The starting design is a 69-residue minibinder that lays two helices against a bacterial phosphoenolpyruvate--glycerone phosphotransferase. All structures and effects on binding here are computed estimates, not measurements.

Target: MLTMNAQQLRDMFLFVAHRLVDSEDFLTEIDIKIGDGDHGIGMATGFKNVLKDLPGAKLENAEDAFCEVGNILLDTMGGASGVLFGTMFISGIVKRAPSPTIDLRGFAEIFRASLDALKRRGKAKIGDKTMVDAFEPAVVALEQAADAGKDLKDGLADAAAAAKGGMEYTKQCVARFGRAKSYGEAAIGLQDAGATSVWLIYQSMADWAQDHLKG

Starting binder: MDEEAIEILLEELKELLKPMKKDFKELSDDEITPETKKKNEEKIDYRIRRMGLIVKIQFKENEDEDEYE

Computed backbone of the complex, before any changes:
Amino acid sequence: MLTMNAQQLRDMFLFVAHRLVDSEDFLTEIDIKIGDGDHGIGMATGFKNVLKDLPGAKLENAEDAFCEVGNILLDTMGGASGVLFGTMFISGIVKRAPSPTIDLRGFAEIFRASLDALKRRGKAKIGDKTMVDAFEPAVVALEQAADAGKDLKDGLADAAAAAKGGMEYTKQCVARFGRAKSYGEAAIGLQDAGATSVWLIYQSMADWAQDHLKG
Amino acid sequence: MDEEAIEILLEELKELLKPMKKDFKELSDDEITPETKKKNEEKIDYRIRRMGLIVKIQFKENEDEDEYE
Repeated sequence: MLTMNAQQLRDMFLFVAHRLVDSEDFLTEIDIKIGDGDHGIGMATGFKNVLKDLPGAKLENAEDAFCEVGNILLDTMGGASGVLFGTMFISGIVKRAPSPTIDLRGFAEIFRASLDALKRRGKAKIGDKTMVDAFEPAVVALEQAADAGKDLKDGLADAAAAAKGGMEYTKQCVARFGRAKSYGEAAIGLQDAGATSVWLIYQSMADWAQDHLKG
Repeated sequence: MDEEAIEILLEELKELLKPMKKDFKELSDDEITPETKKKNEEKIDYRIRRMGLIVKIQFKENEDEDEYE
């Protein structure tokens, strides 16, 4: 069974950060169609600070990697995105006992708890054209992969595929929140930028895991 | 910060406090070893720091709401 320690998680999250920074223009193009065009800039800003600060962070336990990333995003990304993506990494580790490693079940538990916290705060649900539309399918896929006894890299691949499907689903949705709400049915055919960022995060984790978690 | 947000925050903090009651009771055991005492104190301290993160998220959310009101 594959596991990750704090240093492997740091390395994976640095890879994620590079991918999100590189996606600034892509996310901006998506967001400006039904938003204010700030999402790509915000994501790039937060993840640039992850690239800057995470290498020097003191990471004693595996959960500390999640906590440090989330704290950096919370402090630096700004606006609603900072709260939402900070919560994505922080809230799931708050109740956990510290551990030297995290396995697939641990990933599922962390992201389930973060998703639940996010939904409690924002009241968003599947179909509302938000990051939840990608995040919840990814969490369900992680849980199903863990229940099936899959290893970590296969579970992350399943989550990335589910996140992509959820992001694509947002093209059929009318937004219930944010600036996109004013577009009504004009938003149909266009993907949600937050859901796209969630997919990019899960896809980047899956890509890193395929390359680095070979047994 | 409205009443519903206050109640959500307090409930999250309450859930974090529940397991600490047992940890504090174990510290009061006259037969506790120094090693077990240190382990329990570190666990309590770690949980307190996590509570701070939940409060920080709420403060950041409050800043965002002020910008839109």

The binder's second helix supplies most of the interface. Its Leu53, Ile54 and Ile57 cover a nonpolar patch formed by target Leu74, Ile90 and Val94, while its Arg50 hydrogen-bonds to the target backbone. From the first helix, Glu12 forms salt bridges with target Arg120 and Arg121. Each trial makes replacements in the best binder design so far and is judged against it.

Does changing glutamate 12 to tyrosine and isoleucine 57 to threonine make the association less stable?

Prediction: Yes, far less stable, with no dependable pose. Tyrosine gives up Glu12's charge pairing, and threonine puts a smaller, polar group where Ile57 meets target Leu74 and Ile90. Either could be responsible.

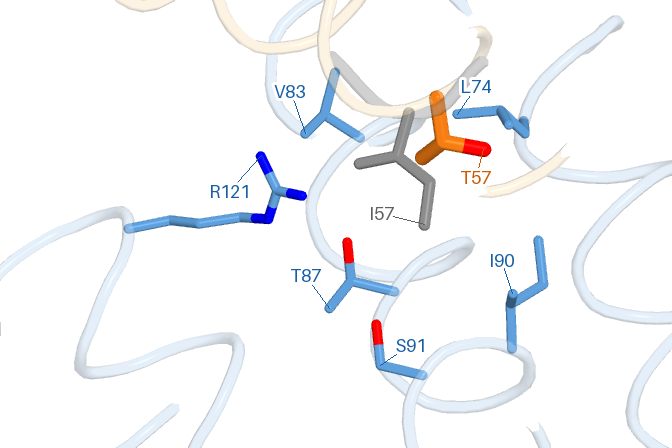
Isoleucine 57 to threonine, overlaid on the earlier pose near target Leu74 and Ile90, with the old side chain gray, the new orange and the target blue. Throughout, dashed lines are the polar contacts of just the one model drawn; only those that persist from model to model count as bonds in the text.

Is changing arginine 50 to leucine and leucine 53 to tyrosine bad news for binding?

Prediction: No, it is roughly neutral, and the starting design stays. Leu50 still touches target Ile93 but cannot make arginine's hydrogen bonds to the backbone of Ile93, Val94 and Arg96. The larger Tyr53 keeps target Ile90 and adds Cys67 and Asn71. The pose shifts, and gains and losses apparently cancel.

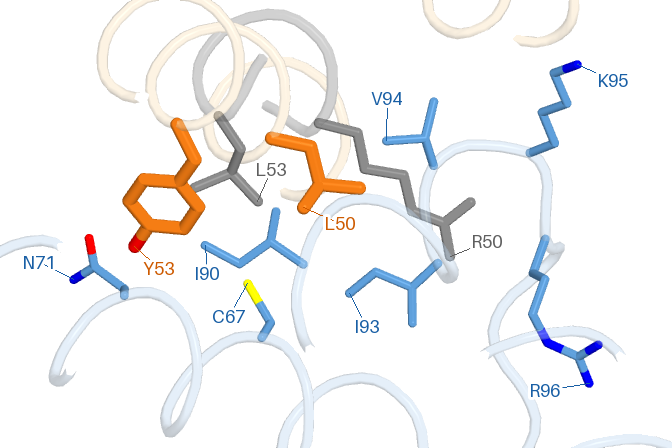
Arginine 50 to leucine and leucine 53 to tyrosine, with target Cys67, Asn71, Ile90 and Ile93.

Does changing arginine 47 to glutamate and arginine 50 to alanine undermine what the design already does well?

Prediction: Yes, severely; the binder finds no reliable placement. Arg47 only grazes target Lys95, whereas Arg50 both hydrogen-bonds and packs. Alanine may be too small to fill that space, though the charge reversal at 47 could also matter.

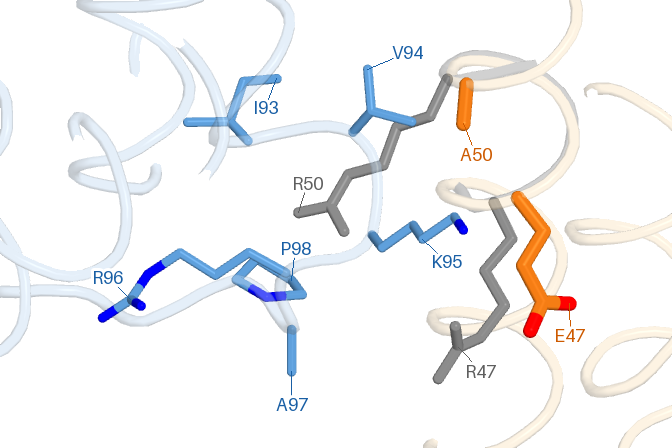
Arginine 47 to glutamate and arginine 50 to alanine, with target Ile93, Val94 and Lys95.

Does the complex lose stability on changing arginine 50 to isoleucine and isoleucine 54 to leucine?

Prediction: No, it gains stability, and this becomes the best design so far. Ile50 rests on target Ile93 without the backbone hydrogen bonds, and Leu54 takes over the contact with target Val94. Binder Ile8 now reaches target Arg120, and binder Arg49 reaches target Cys67. The nonpolar pair plausibly fits this surface better, but the credit cannot be divided.

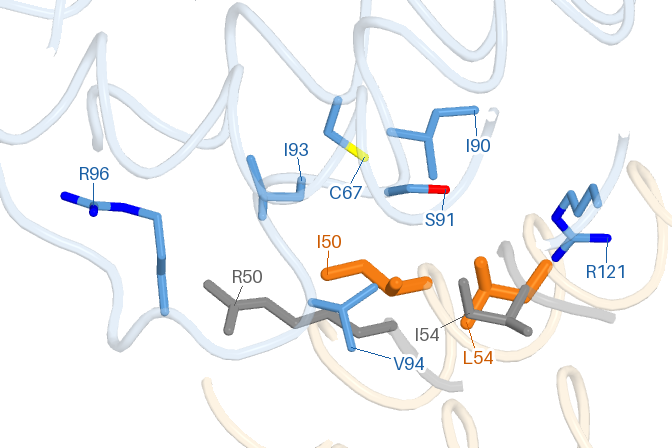
Arginine 50 to isoleucine and isoleucine 54 to leucine, with target Ile93 and Val94.

Should we expect trouble from glutamate 12 to arginine and isoleucine 50 to arginine?

Prediction: Yes, binding suffers badly, and no convincing pose emerges. Arg50 displaces isoleucine's nonpolar contact with target Ile93, but the starting design accommodates arginine there. Suspicion therefore falls more on Arg12, which sets a positive charge against target Arg120 and Arg121.

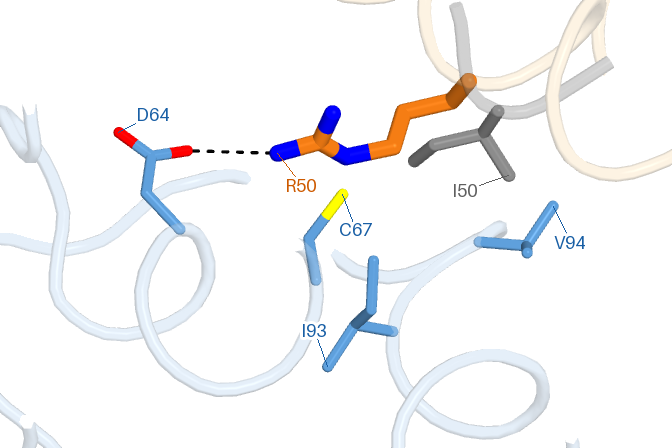
Isoleucine 50 to arginine, with target Cys67, Ile93 and Val94.

Do glutamate 12 to aspartate and leucine 16 to methionine erode the design's strengths?

Prediction: Yes, binding weakens. Asp12 keeps the salt bridge to target Arg120 but loses Arg121, while Met16 touches target Val94 just as leucine does. The shorter acid may simply lack the reach.

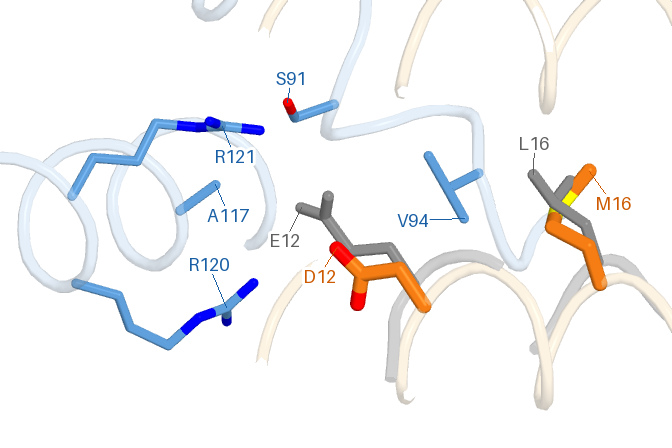
Glutamate 12 to aspartate and leucine 16 to methionine, with target Val94, Arg120 and Arg121.

Is the association less stable after leucine 54 to methionine and glutamate 61 to glutamine?

Prediction: Yes, stability falls. Met54 preserves the contact with target Val94. Gln61 still lies against target Arg121, but lacks glutamate's salt bridge to it and its contact with target Val83. The missing charge is a plausible cost, as is methionine's flexibility.

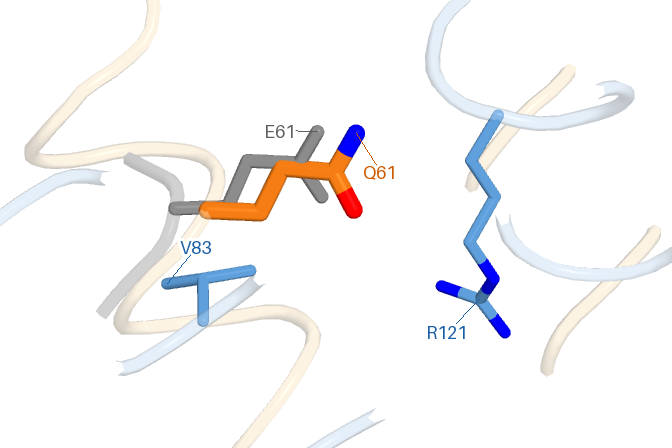
Glutamate 61 to glutamine, with target Val83 and Arg121.

Are arginine 49 to tyrosine and aspartate 64 to isoleucine bad news?

Prediction: Yes, very bad; the pose becomes unreliable. Tyrosine cannot reproduce Arg49's salt bridge with target Glu68, beside its contact on Cys67. Isoleucine cannot make Asp64's hydrogen bond to the backbone of target Ala80. This trial cannot separate the two losses.

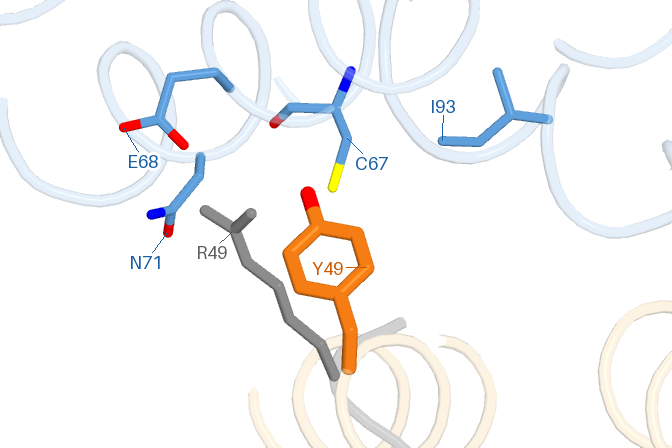
Arginine 49 to tyrosine, overlaid on the earlier pose near target Cys67 and Glu68.

Do isoleucine 57 to phenylalanine and glutamate 67 to tyrosine undercut the existing fit?

Prediction: Yes, drastically, leaving no trustworthy placement. Glu67 only skims target Gly79, Ala80 and Arg179, but Ile57 sits against target Leu74 and Ile90, where a rigid ring may not fit.

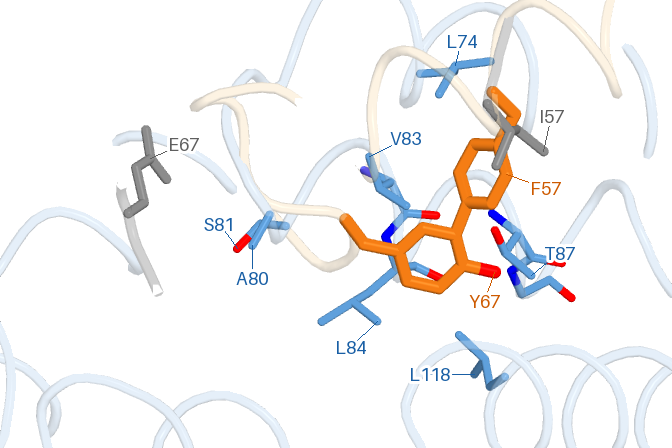
Isoleucine 57 to phenylalanine and glutamate 67 to tyrosine, overlaid on the earlier pose near target Leu74, Ala80 and Val83.

Do tyrosine 46 to leucine and isoleucine 50 to methionine destabilize the complex?

Prediction: Yes, greatly, and the binder has no clear pose. Tyr46 lies on target Pro98 and Ile50 on target Ile93. Aromatic rings pack well on proline, so losing one may hurt, but these contacts do not explain so large a fall.

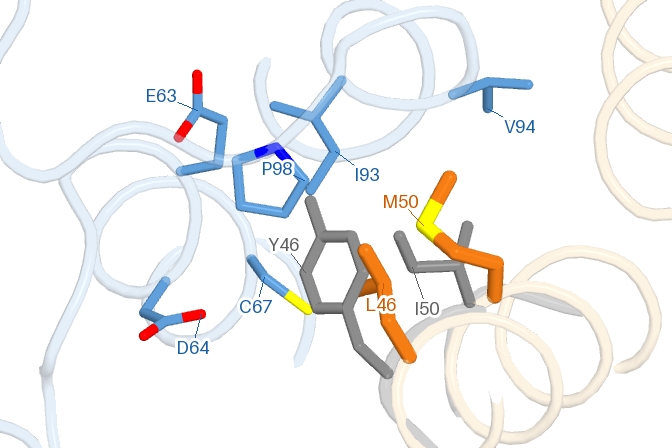
Tyrosine 46 to leucine and isoleucine 50 to methionine, overlaid on the earlier pose near target Ile93 and Pro98.

Does binding suffer with isoleucine 8 to phenylalanine and lysine 43 to asparagine?

Prediction: No, binding rises, and both replacements carry forward. Where Ile8 touches only target Arg120, Phe8 spreads across Ala117, Arg120 and Arg121; arginine offers a good surface for an aromatic ring. Neither residue at 43 holds a lasting target contact, so Phe8 is the likelier contributor.

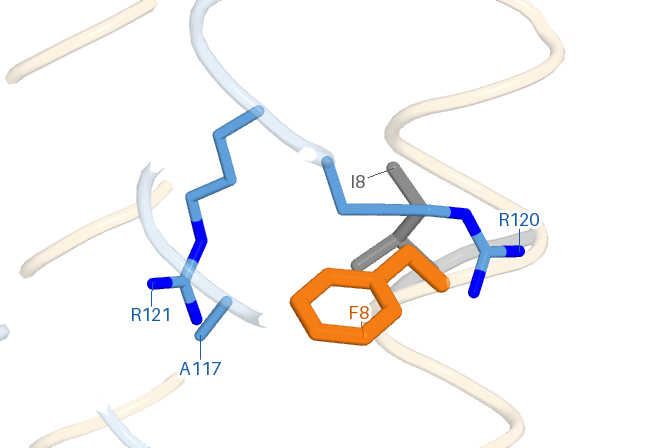
Isoleucine 8 to phenylalanine, with target Ala117, Arg120 and Arg121.

Do isoleucine 50 to leucine and aspartate 64 to isoleucine undermine the best design so far?

Prediction: No, they build on it, and both are kept. Leu50 maintains the contact with target Ile93, and binder Arg47 gains a hydrogen bond to the backbone of target Arg96. Asp64 has by now no persistent partner, whereas Ile64 covers target Gly79, Ala80 and Val83, a surface suited to a nonpolar side chain. This suggests that Tyr49 causes the earlier failure involving Ile64, although the surrounding design differs.

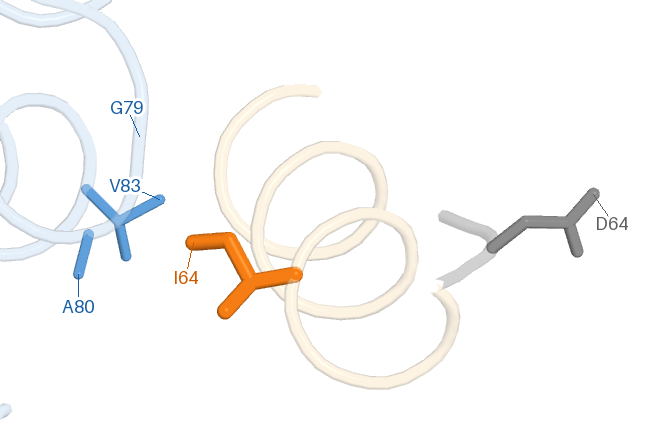
Aspartate 64 to isoleucine, with the old binder overlaid on the new pose near target Gly79, Ala80 and Val83.

Does changing threonine 33 to serine and leucine 50 to asparagine loosen the association?

Prediction: Yes, by a large margin. Position 33 sits in a loop, without a regular target contact either way. Asn50 leaves target Ile93 and hydrogen-bonds to the backbone of Val94. Meanwhile, binder Phe8 loses target Ala117 and Arg121, and binder Glu12 loses Arg121 too.

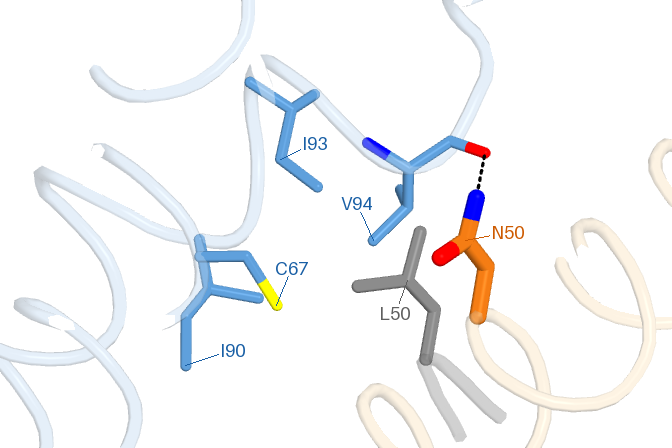
Leucine 50 to asparagine, with target Ile93 and Val94.

Is it bad news to pair glutamate 42 to histidine with leucine 50 to asparagine?

Prediction: Yes, binding declines. His42 removes the like-charge encounter with target Glu60 and hydrogen-bonds to target Asn61, which looks helpful. But Asn50 again trades target Ile93 for Val94, and binder Glu12 again loses target Arg121. The repetition suggests that asparagine's hydrogen bond is a poor exchange for leucine's packing.

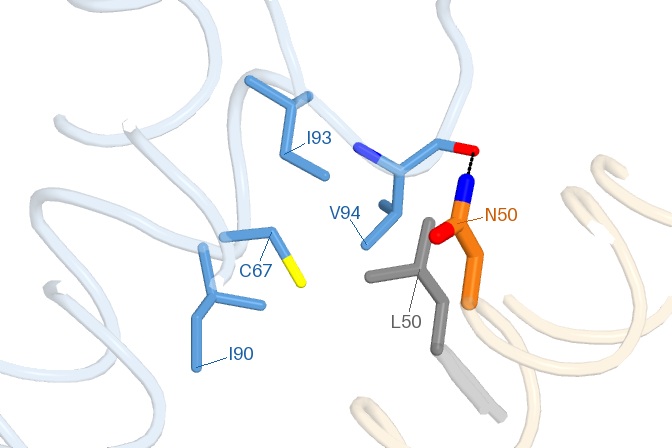
Leucine 50 to asparagine, with target Cys67, Ile90, Ile93 and Val94.

Do leucine 16 to phenylalanine and glutamate 42 to valine compromise what already works?

Prediction: Yes, heavily; no credible pose remains. Val42 removes a charge near target Glu60, which ought to help. Phenylalanine may be too bulky where Leu16 meets target Val94, though valine's lower helix propensity could contribute.

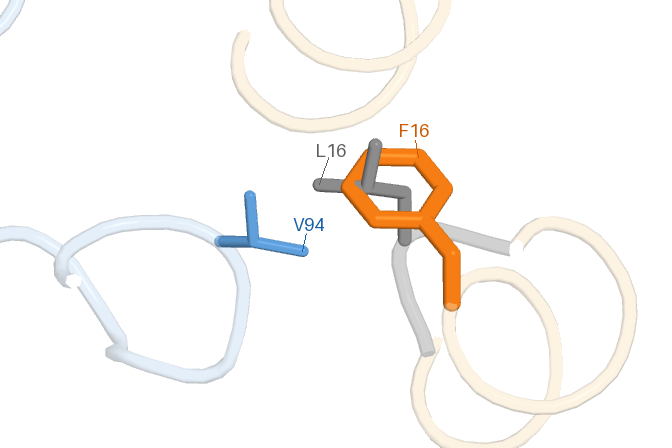
Leucine 16 to phenylalanine, with target Val94.

Do phenylalanine 8 to glutamate and lysine 56 to histidine make the association less stable?

Prediction: Yes, it becomes less stable. Despite its complementary charge, Glu8 merely touches target Arg120, giving up the ring's contacts with Ala117 and Arg121. His56 stays on target Leu74 but loses lysine's salt bridge with Asp75. Both changes may cost something.

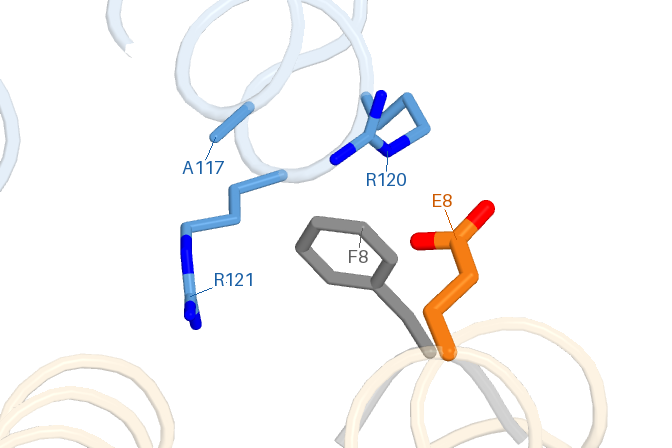
Phenylalanine 8 to glutamate, with target Ala117, Arg120 and Arg121.

The best design overall comes from the twelfth trial, carrying Phe8, Asn43, Leu50, Leu54 and Ile64. Its modelled interface is confident, and it is predicted to bind far better than the start.

Final binder: MDEEAIEFLLEELKELLKPMKKDFKELSDDEITPETKKKNEENIDYRIRLMGLLVKIQFKENEIEDEYE

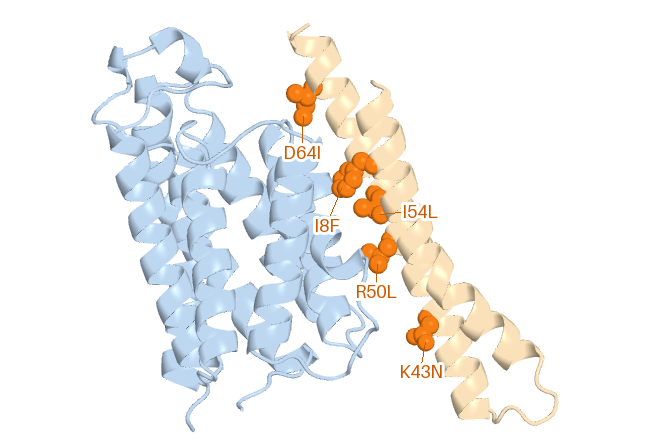
The final complex, with the target pale blue, the binder pale orange and side chains that differ from the start as orange spheres.

What does this target want? The predictions favor medium-sized aliphatic side chains at binder positions 16, 50, 54 and 57, covering target Leu74, Ile90, Ile93 and Val94 alongside binder Leu53, with another at 64 against target Gly79, Ala80 and Val83. They favor an aromatic ring at 8 and glutamate at 12 facing target Arg120 and Arg121. They also support keeping binder Tyr46 on target Pro98, and binder Arg49 and Lys56 opposite target Glu68 and Asp75.

Since every trial pairs two replacements, individual blame remains an inference. Still, the predictions discourage removing those charge pairs or binder Glu61, shortening the acid at 12, placing alanine or asparagine at 50 or threonine at 57, and putting aromatic rings at 16 or 57.